The starting design is an antibody Fv of 225 residues, seated on the Holliday junction resolvase RecU from Burkholderia with both chains in contact.

Target sequence, possibly a single domain: MSIVWKDAESEFESFFAPFGKRAHVQRLTDTAYVRGSTGRAASFKDAQPSDYIITLEGTTFYAEVKSTQSEPSFPFSMIKKSQWAAARMVTAAGGHYRFYIRRETTKRWYVVPAVVFITHTAKSIRWHEIDGYLI

Starting design: VH: QVQLQQSGTELKKPGASVKISCKATGYSLYYAAFEWIKQRPGHGLEWIGEIRMSNLKTNYNENFKGKATFTANTSSNTVYMQLSSLTSEDSAVYYCARFNFLINDTYWGQGTLVTVSA VL: DIVMTQSQKFMSTSVGDRVSVTCKASQNIVGSLAWYQEKPGQSPKTLIYSAIDRSSGVPDRFTGSASGTDFTLTITNVQSEDLAEYFCQQRQYIPYTFGGGTKLEIK

Modelled complex:
């Protein structure tokens, strides 16, 4: 059955469905802000390091999903301060952190290791510069 | 795990053609490209081209246009490379490789030796 | 076409050493570089992709690094099974060209 992919995260998850049990897709959900009926303050968790933790073909990695209409570049302002911190710490520890980015004007995706953005000196990266990561 | 099995050694005469197969076993190939690489002693590795499994689009190295043709049988997870108008310059080991676009990693087949001699 | 240059064709080292294999791209490839190991009698095996990411099952003594268009594969605590030829490949622009290879001999 074809699915209309309005939501980038839904389309992202669909990439892994054909792998069946050989892919593990774990969404990392921020704690919902909850106000109790008694007036007590709700519990509140820190922001997650990424949208997902994925295991595929023996590798476990953090995956952050982004989408934007921006042209001609992907703006780094799309990446939250907590996500930068997680990406840097994971990369420094020898782990894997990847950005999965849907370019909304083309509906095409880029799979970009965090180190590419971490080592880039500008506030954005042109789509053409990451064409080697286009899927 | 993904495994790639290529067809066996080929002995051909100049002017003939050859068709090499590469069968993938394992899980999904949707977000993959199958690539072909030529290896001759003293010439290193040459990227021949790729066929992308999601849409069967082919991309050829300009140096191999007219020499190599890629096809696929998606129901059997098998890709093929045909080399035409063989010359001694086509004698090489030919590898297929599978690139996974979702993680950027590559898995290589065992190689197929093609020998072209009169 | 992007030219990938591995200026060291042959290297000799000893078990336990540190060795670095270098690769230079003729233009910016935005970290889209792989390192492959080809042991005698075996097909190539991916060690590193995207310049720094180790493929599954590759020991942590293999490390990739990048500075501009200069890429390095570093092998620490070299083992006898590291006897191989090492190739880089850029994957930014078609055709995805390879370096000429570096043969590593272990004493």

All structures here are modeled, and each statement about binding is a prediction drawn from the modeled interface, not a measurement. Binder residues carry H: or L: for the heavy or light chain, target residues have no prefix, and numbering is sequential along each chain.

CDR-H3 sets H:Leu102 and H:Ile103 against a largely hydrophobic patch, while H:Arg98 and H:Asn100 engage Glu57. CDR-H1 lies along the helix bearing Phe15 and Phe19. CDR-L1 and CDR-L3 meet the stretch from Glu129 to Tyr133, and CDR-L2 reaches His96, Pro113 and Val115. Each trial alters the best design so far, called the template, and is compared with it.

Trial 1 combines L:Ser32Asn, L:Tyr49Trp and L:Ser50Arg. The original residues touch Tyr133, Arg98 and Pro113, respectively. With these substitutions, predicted binding weakens sharply. L:Arg50 reaches Gly132 and Tyr133, but the other two new residues find no stable partner. The binder shifts, and L:Asp53 loses His96. The added bulk may disturb the fit, though no single substitution can be blamed.

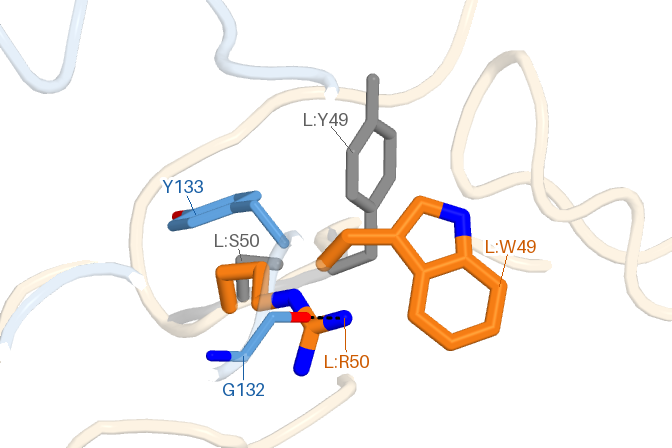
L:Ser50Arg and L:Tyr49Trp near Gly132 and Tyr133, with the old binder laid onto the new pose, old side chains gray, new ones orange and target residues blue. Each close-up shows one of several predicted models, with close polar atoms joined by dashes; the text follows the consensus of the predictions, so the two can differ.

Trial 2 tests H:Ile103Arg, where isoleucine rests against Phe61 and Arg98. Swap in arginine and the design ends up a much weaker predicted binder. The new side chain hydrogen-bonds to Thr59 and the backbone of Leu56 and Glu57, but leaves Phe61, and some light-chain bonds disappear. The polar gains probably cannot repay the lost packing and a positive charge placed near Arg98.

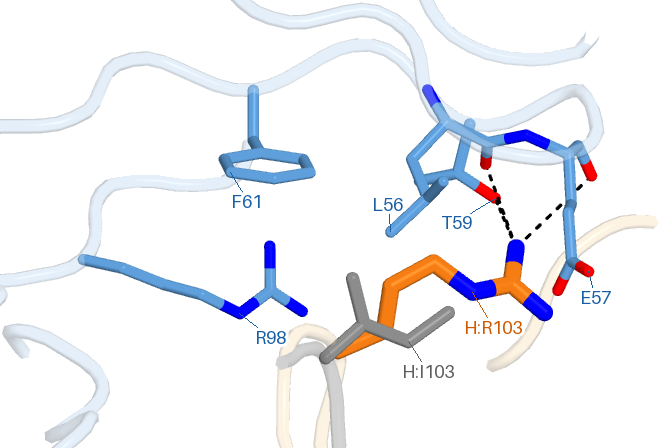
H:Ile103Arg with Leu56, Glu57, Thr59, Phe61 and Arg98.

Trial 3 makes L:Gly31Asn in CDR-L1, where glycine forms a backbone hydrogen bond with Tyr133. In this variant, predicted recognition of the target is about equal to that of the template, which stays unchanged. Asparagine keeps that bond and adds one to Thr119, which may only offset the cost of shedding water.

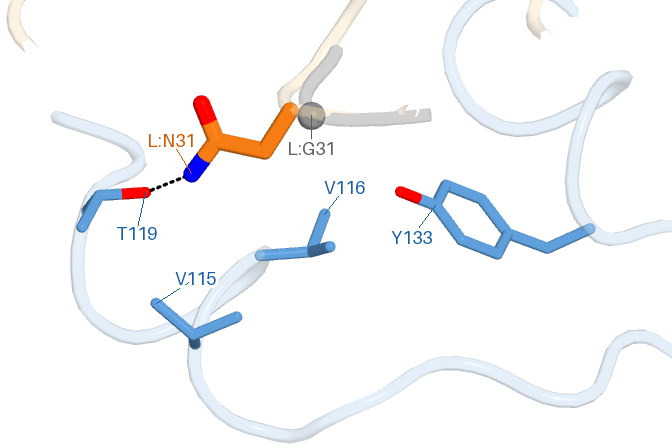
L:Gly31Asn with Val115, Val116, Thr119 and Tyr133.

Trial 4 moves next door with L:Val30Pro. The valine leans on Glu129 and bonds through its backbone to Tyr133. In the presence of proline, modeled binding appears diminished. The backbone bond survives, but the Glu129 contact does not. That loss, or the constraint proline's ring puts on the loop, may be responsible.

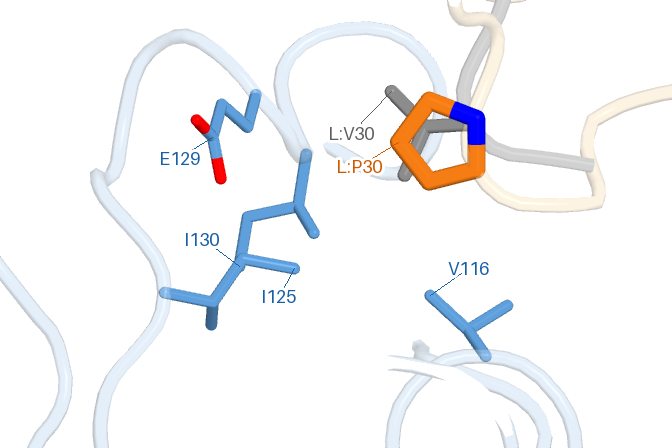
L:Val30Pro with Val116, Ile125, Glu129 and Ile130.

Trial 5 introduces L:Gln92Gly in CDR-L3, where glutamine hydrogen-bonds to the backbone of Glu129 and Gly132. This substitution, compared with the template, is predicted to reduce affinity. Glycine only grazes Gly132, so removing the amide side chain likely removes a useful anchor.

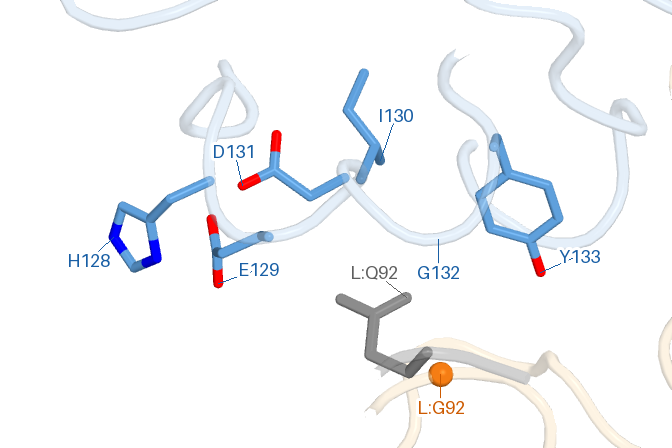
L:Gln92Gly beside the target stretch from His128 to Tyr133.

Trial 6 takes L:Ser32Asn alone. The serine lies against Tyr133 and makes a backbone hydrogen bond to it. With this substitution applied, binding is expected to be enhanced, and the variant becomes the template. Asparagine preserves both contacts and adds a hydrogen bond to the Gly132 backbone, the likely source of the gain. The setback in trial 1 therefore seems to stem from the other two substitutions or from the combination.

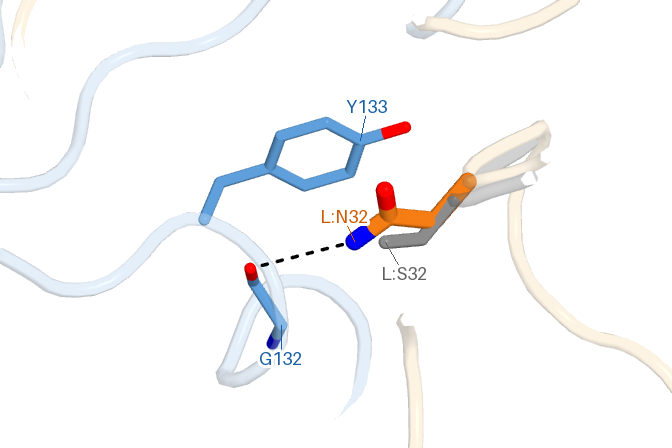
L:Ser32Asn with Gly132 and Tyr133.

Trial 7 tests L:Gly31Leu, revisiting the glycine whose backbone bonds to Tyr133. With leucine, predicted binding improves, and the substitution is carried forward. The residue gives up that bond but settles against Val115 and Val116. Covering these nonpolar side chains on a target helix plausibly pays better than the polar contact asparagine offers here.

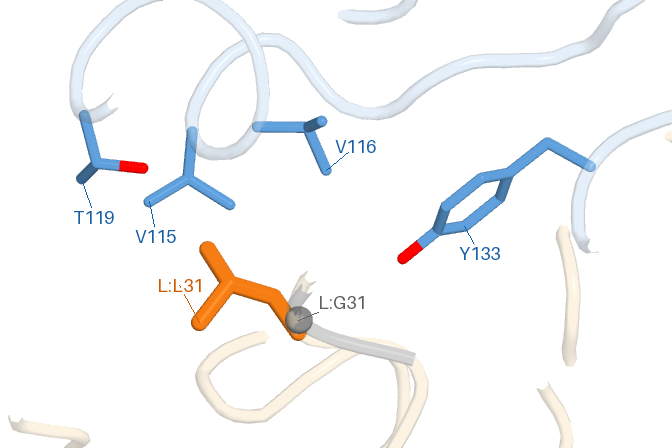
L:Gly31Leu with Val115, Val116, Thr119 and Tyr133.

Trial 8 makes L:Tyr49Phe, at a framework tyrosine that hydrogen-bonds to Arg98. Swap in phenylalanine and the design is predicted to bind much like the template, which is retained. Without its hydroxyl, the ring only brushes Arg98, suggesting that this hydrogen bond contributes little on balance.

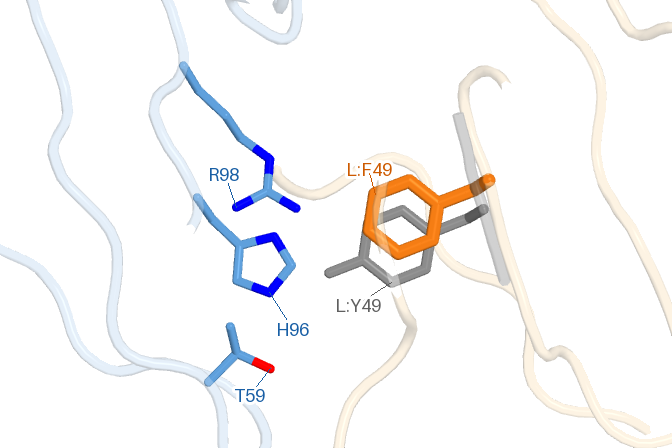
L:Tyr49Phe with Thr59, His96 and Arg98.

Trial 9 turns to H:Asn100Tyr in CDR-H3, where asparagine hydrogen-bonds to Glu57. In this variant, computed recognition of the target is poorer than in the template. Tyrosine meets Phe19 instead, the salt bridge from H:Arg98 to Glu57 breaks, and H:Leu102 loses Phe16 and Leu56. The large ring seems to gain its contact at its neighbors' expense.

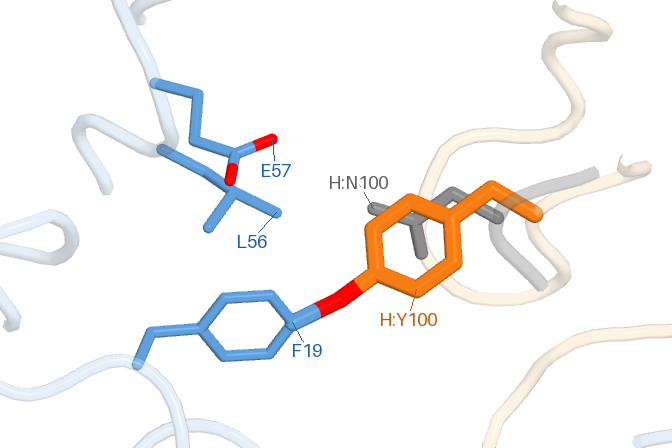
H:Asn100Tyr with Phe19, Leu56 and Glu57.

Trial 10 tests H:Ser28Asn in CDR-H1, where serine rests on Pro18. In the presence of asparagine, modeled binding appears essentially unaffected, and serine stays. The new side chain makes only glancing contact with Pro18, so this position probably bears little load.

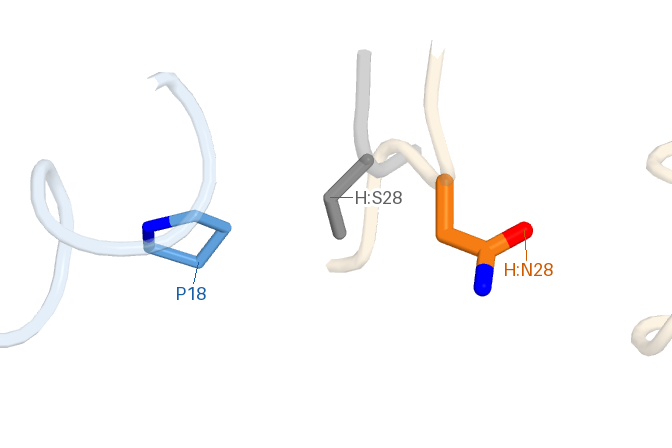
H:Ser28Asn beside Pro18.

Trial 11 makes H:Tyr31Phe, at a ring lying against Phe15 and Ile135. This substitution, compared with the template, is predicted to roughly preserve affinity, and it is not adopted. Phenylalanine keeps both contacts, which suggests the hydroxyl is dispensable.

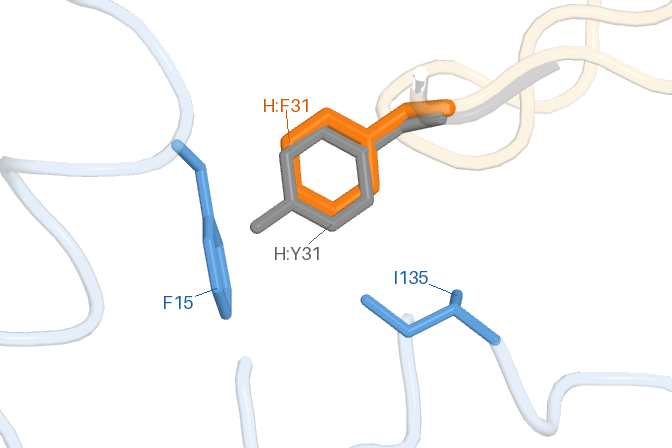
H:Tyr31Phe with Phe15 and Ile135.

Trial 12 introduces H:Leu102Asp. The leucine nestles among Phe15, Phe16, Phe19 and Leu56, with a backbone hydrogen bond to the target's Tyr100. With this substitution applied, binding is expected to be greatly reduced. The binder cannot be placed reliably, so no new contacts can be described. The likely cause is the heavy cost of pulling a charged carboxylate out of water and into a hydrophobic pocket.

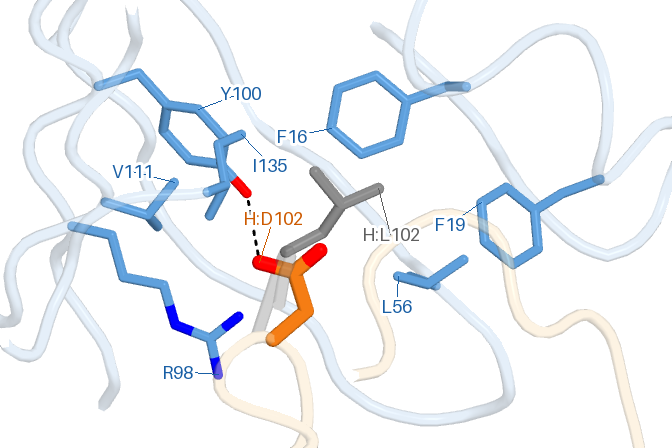
H:Leu102Asp with target residues including Phe16, Phe19, Leu56 and Tyr100.

Trial 13 tests H:Tyr31Met, again at the tyrosine touching Phe15 and Ile135. With methionine, predicted binding holds about steady, and the template keeps tyrosine. The flexible side chain reaches both partners, so nonpolar bulk appears sufficient here, with or without a ring.

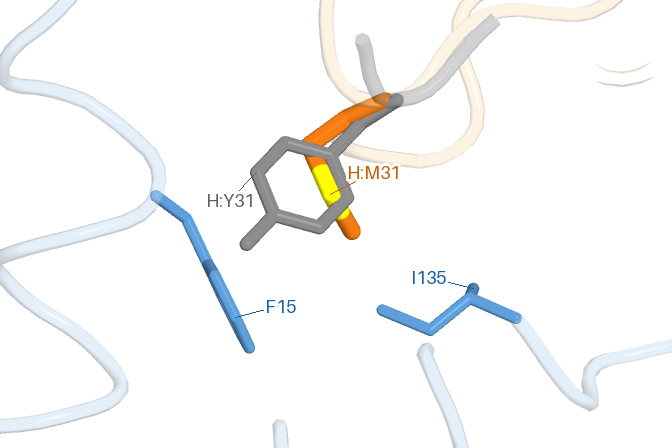
H:Tyr31Met with Phe15 and Ile135.

Trial 14 combines H:Tyr30Lys, H:Asn104His and L:Asp53Glu. H:Tyr30 has no lasting target contact, H:Asn104 skims Arg98, Val111, Pro113 and Tyr133, and L:Asp53 touches and hydrogen-bonds to His96. Swap in all three and the design ends up a stronger predicted binder, becoming the template. H:Lys30 also lacks a stable partner. H:His104 fits against Val111, Pro113 and Tyr133 and bonds to the Val111 backbone. L:Glu53 keeps His96 and, being one carbon longer, reaches Arg98 for a salt bridge. Either set of new contacts could help, but this trial cannot separate them.

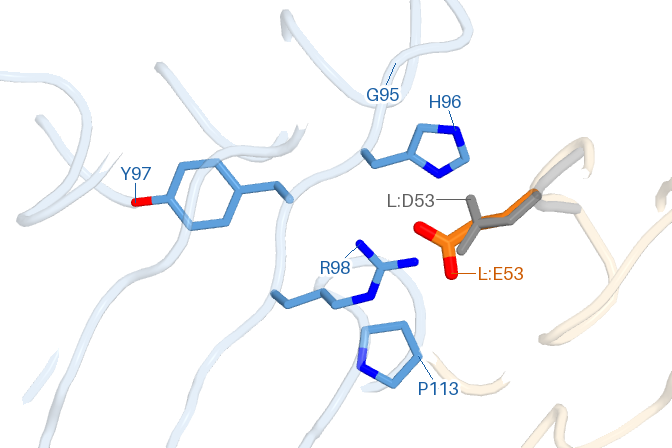
L:Asp53Glu with target residues including His96, Arg98 and Pro113.

Trial 15 makes L:Ser56Tyr in CDR-L2, where serine touches Gly58 and hydrogen-bonds to its backbone. In this variant, predicted recognition is about equal to that of the template, so serine remains. Tyrosine still lies on Gly58 but lacks the bond, which is perhaps minor or offset by the ring's packing.

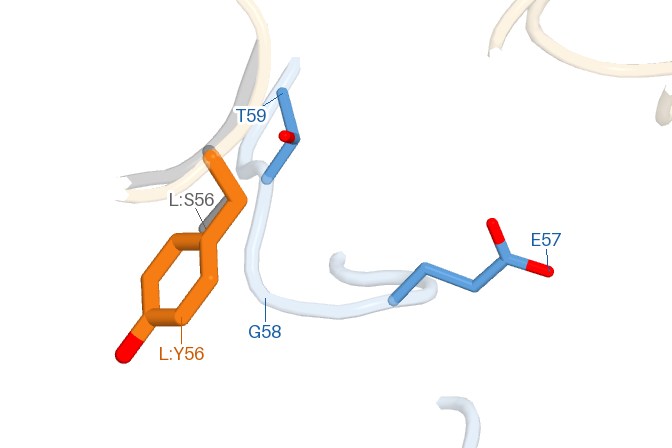
L:Ser56Tyr with Glu57, Gly58 and Thr59.

Trial 16 tests L:Leu31Ile, at the leucine covering Val115 and Val116. In the presence of isoleucine, modeled binding appears diminished. Both valines stay in contact, but the flanking L:Val30 and L:Asn32 lose their backbone hydrogen bonds to Tyr133. Isoleucine branches closer to the main chain than leucine does, and may nudge the loop out of position.

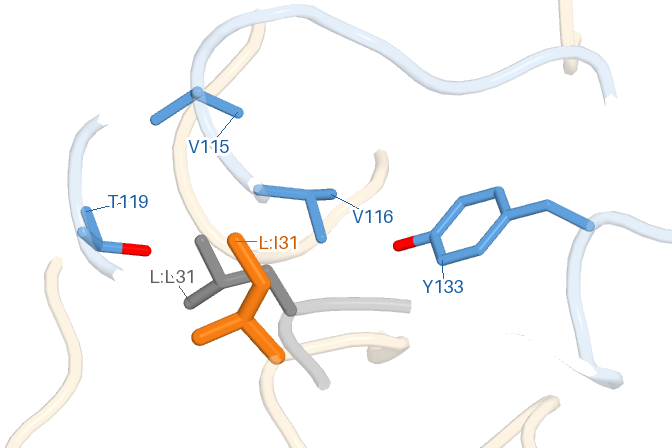
L:Leu31Ile with Val115, Val116, Thr119 and Tyr133.

Trial 17 introduces H:His104Gly, where histidine contacts Val111, Pro113 and Tyr133. This substitution, compared with the template, is predicted to roughly preserve affinity, and histidine stays. Glycine makes no lasting contact, while H:Leu102 and H:Ile103 pick up Leu56 and the latter leaves Glu57 and Phe61. Either this repacking compensates or histidine adds little. The second reading points toward L:Glu53 in trial 14, although that substitution is never tested alone.

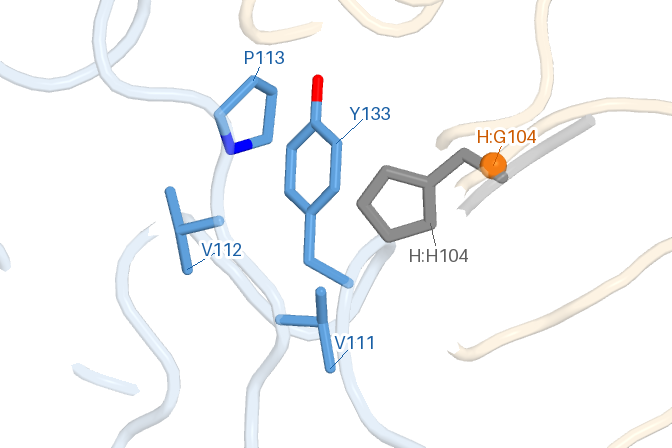
H:His104Gly with Val111, Val112, Pro113 and Tyr133.

The best design overall is the template from trial 14, carrying H:Tyr30Lys, H:Asn104His, L:Gly31Leu, L:Ser32Asn and L:Asp53Glu. It is predicted to bind far better than the starting design, and its interface is modeled with confidence.

Final design: VH: QVQLQQSGTELKKPGASVKISCKATGYSLKYAAFEWIKQRPGHGLEWIGEIRMSNLKTNYNENFKGKATFTANTSSNTVYMQLSSLTSEDSAVYYCARFNFLIHDTYWGQGTLVTVSA VL: DIVMTQSQKFMSTSVGDRVSVTCKASQNIVLNLAWYQEKPGQSPKTLIYSAIERSSGVPDRFTGSASGTDFTLTITNVQSEDLAEYFCQQRQYIPYTFGGGTKLEIK

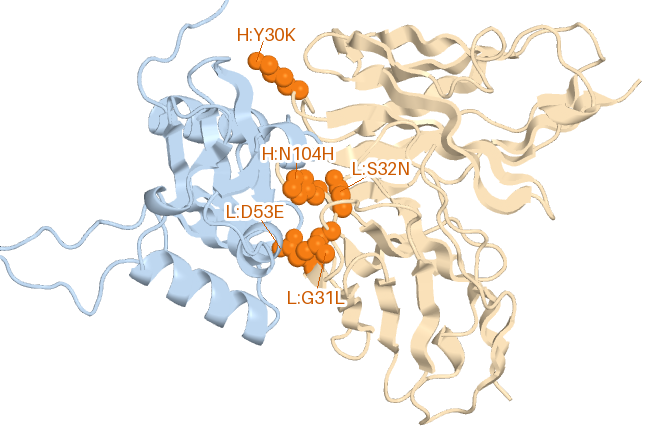
The whole final complex, with the target pale blue, the binder pale orange and side chains that differ from the start as orange spheres.

Against this target, the predictions favor a hydrophobic center in CDR-H3, with H:Leu102 among Phe15, Phe16 and Phe19 and H:Ile103 beside Phe61 and Arg98. Next to it, they favor the compact, polar H:Asn100, which shares Glu57 with H:Arg98. On the light chain, they favor L:Leu31 over Val115 and Val116, and the amides of L:Asn32 and L:Gln92 against the target backbone around Glu129 and Gly132. An acidic side chain long enough to reach both His96 and Arg98, as L:Glu53 does, is a plausible further asset.

There is more latitude at H:Tyr31, where other large nonpolar residues serve, and H:Ser28, H:His104, L:Tyr49 and L:Ser56 each tolerate the single replacement tried. The predictions disfavor charge in the hydrophobic center, a bulky ring in place of H:Asn100, removal of the L:Gln92 side chain, and the combination containing L:Trp49 and L:Arg50. They also disfavor L:Pro30 and L:Ile31, which may constrain CDR-L1 where it runs alongside Tyr133.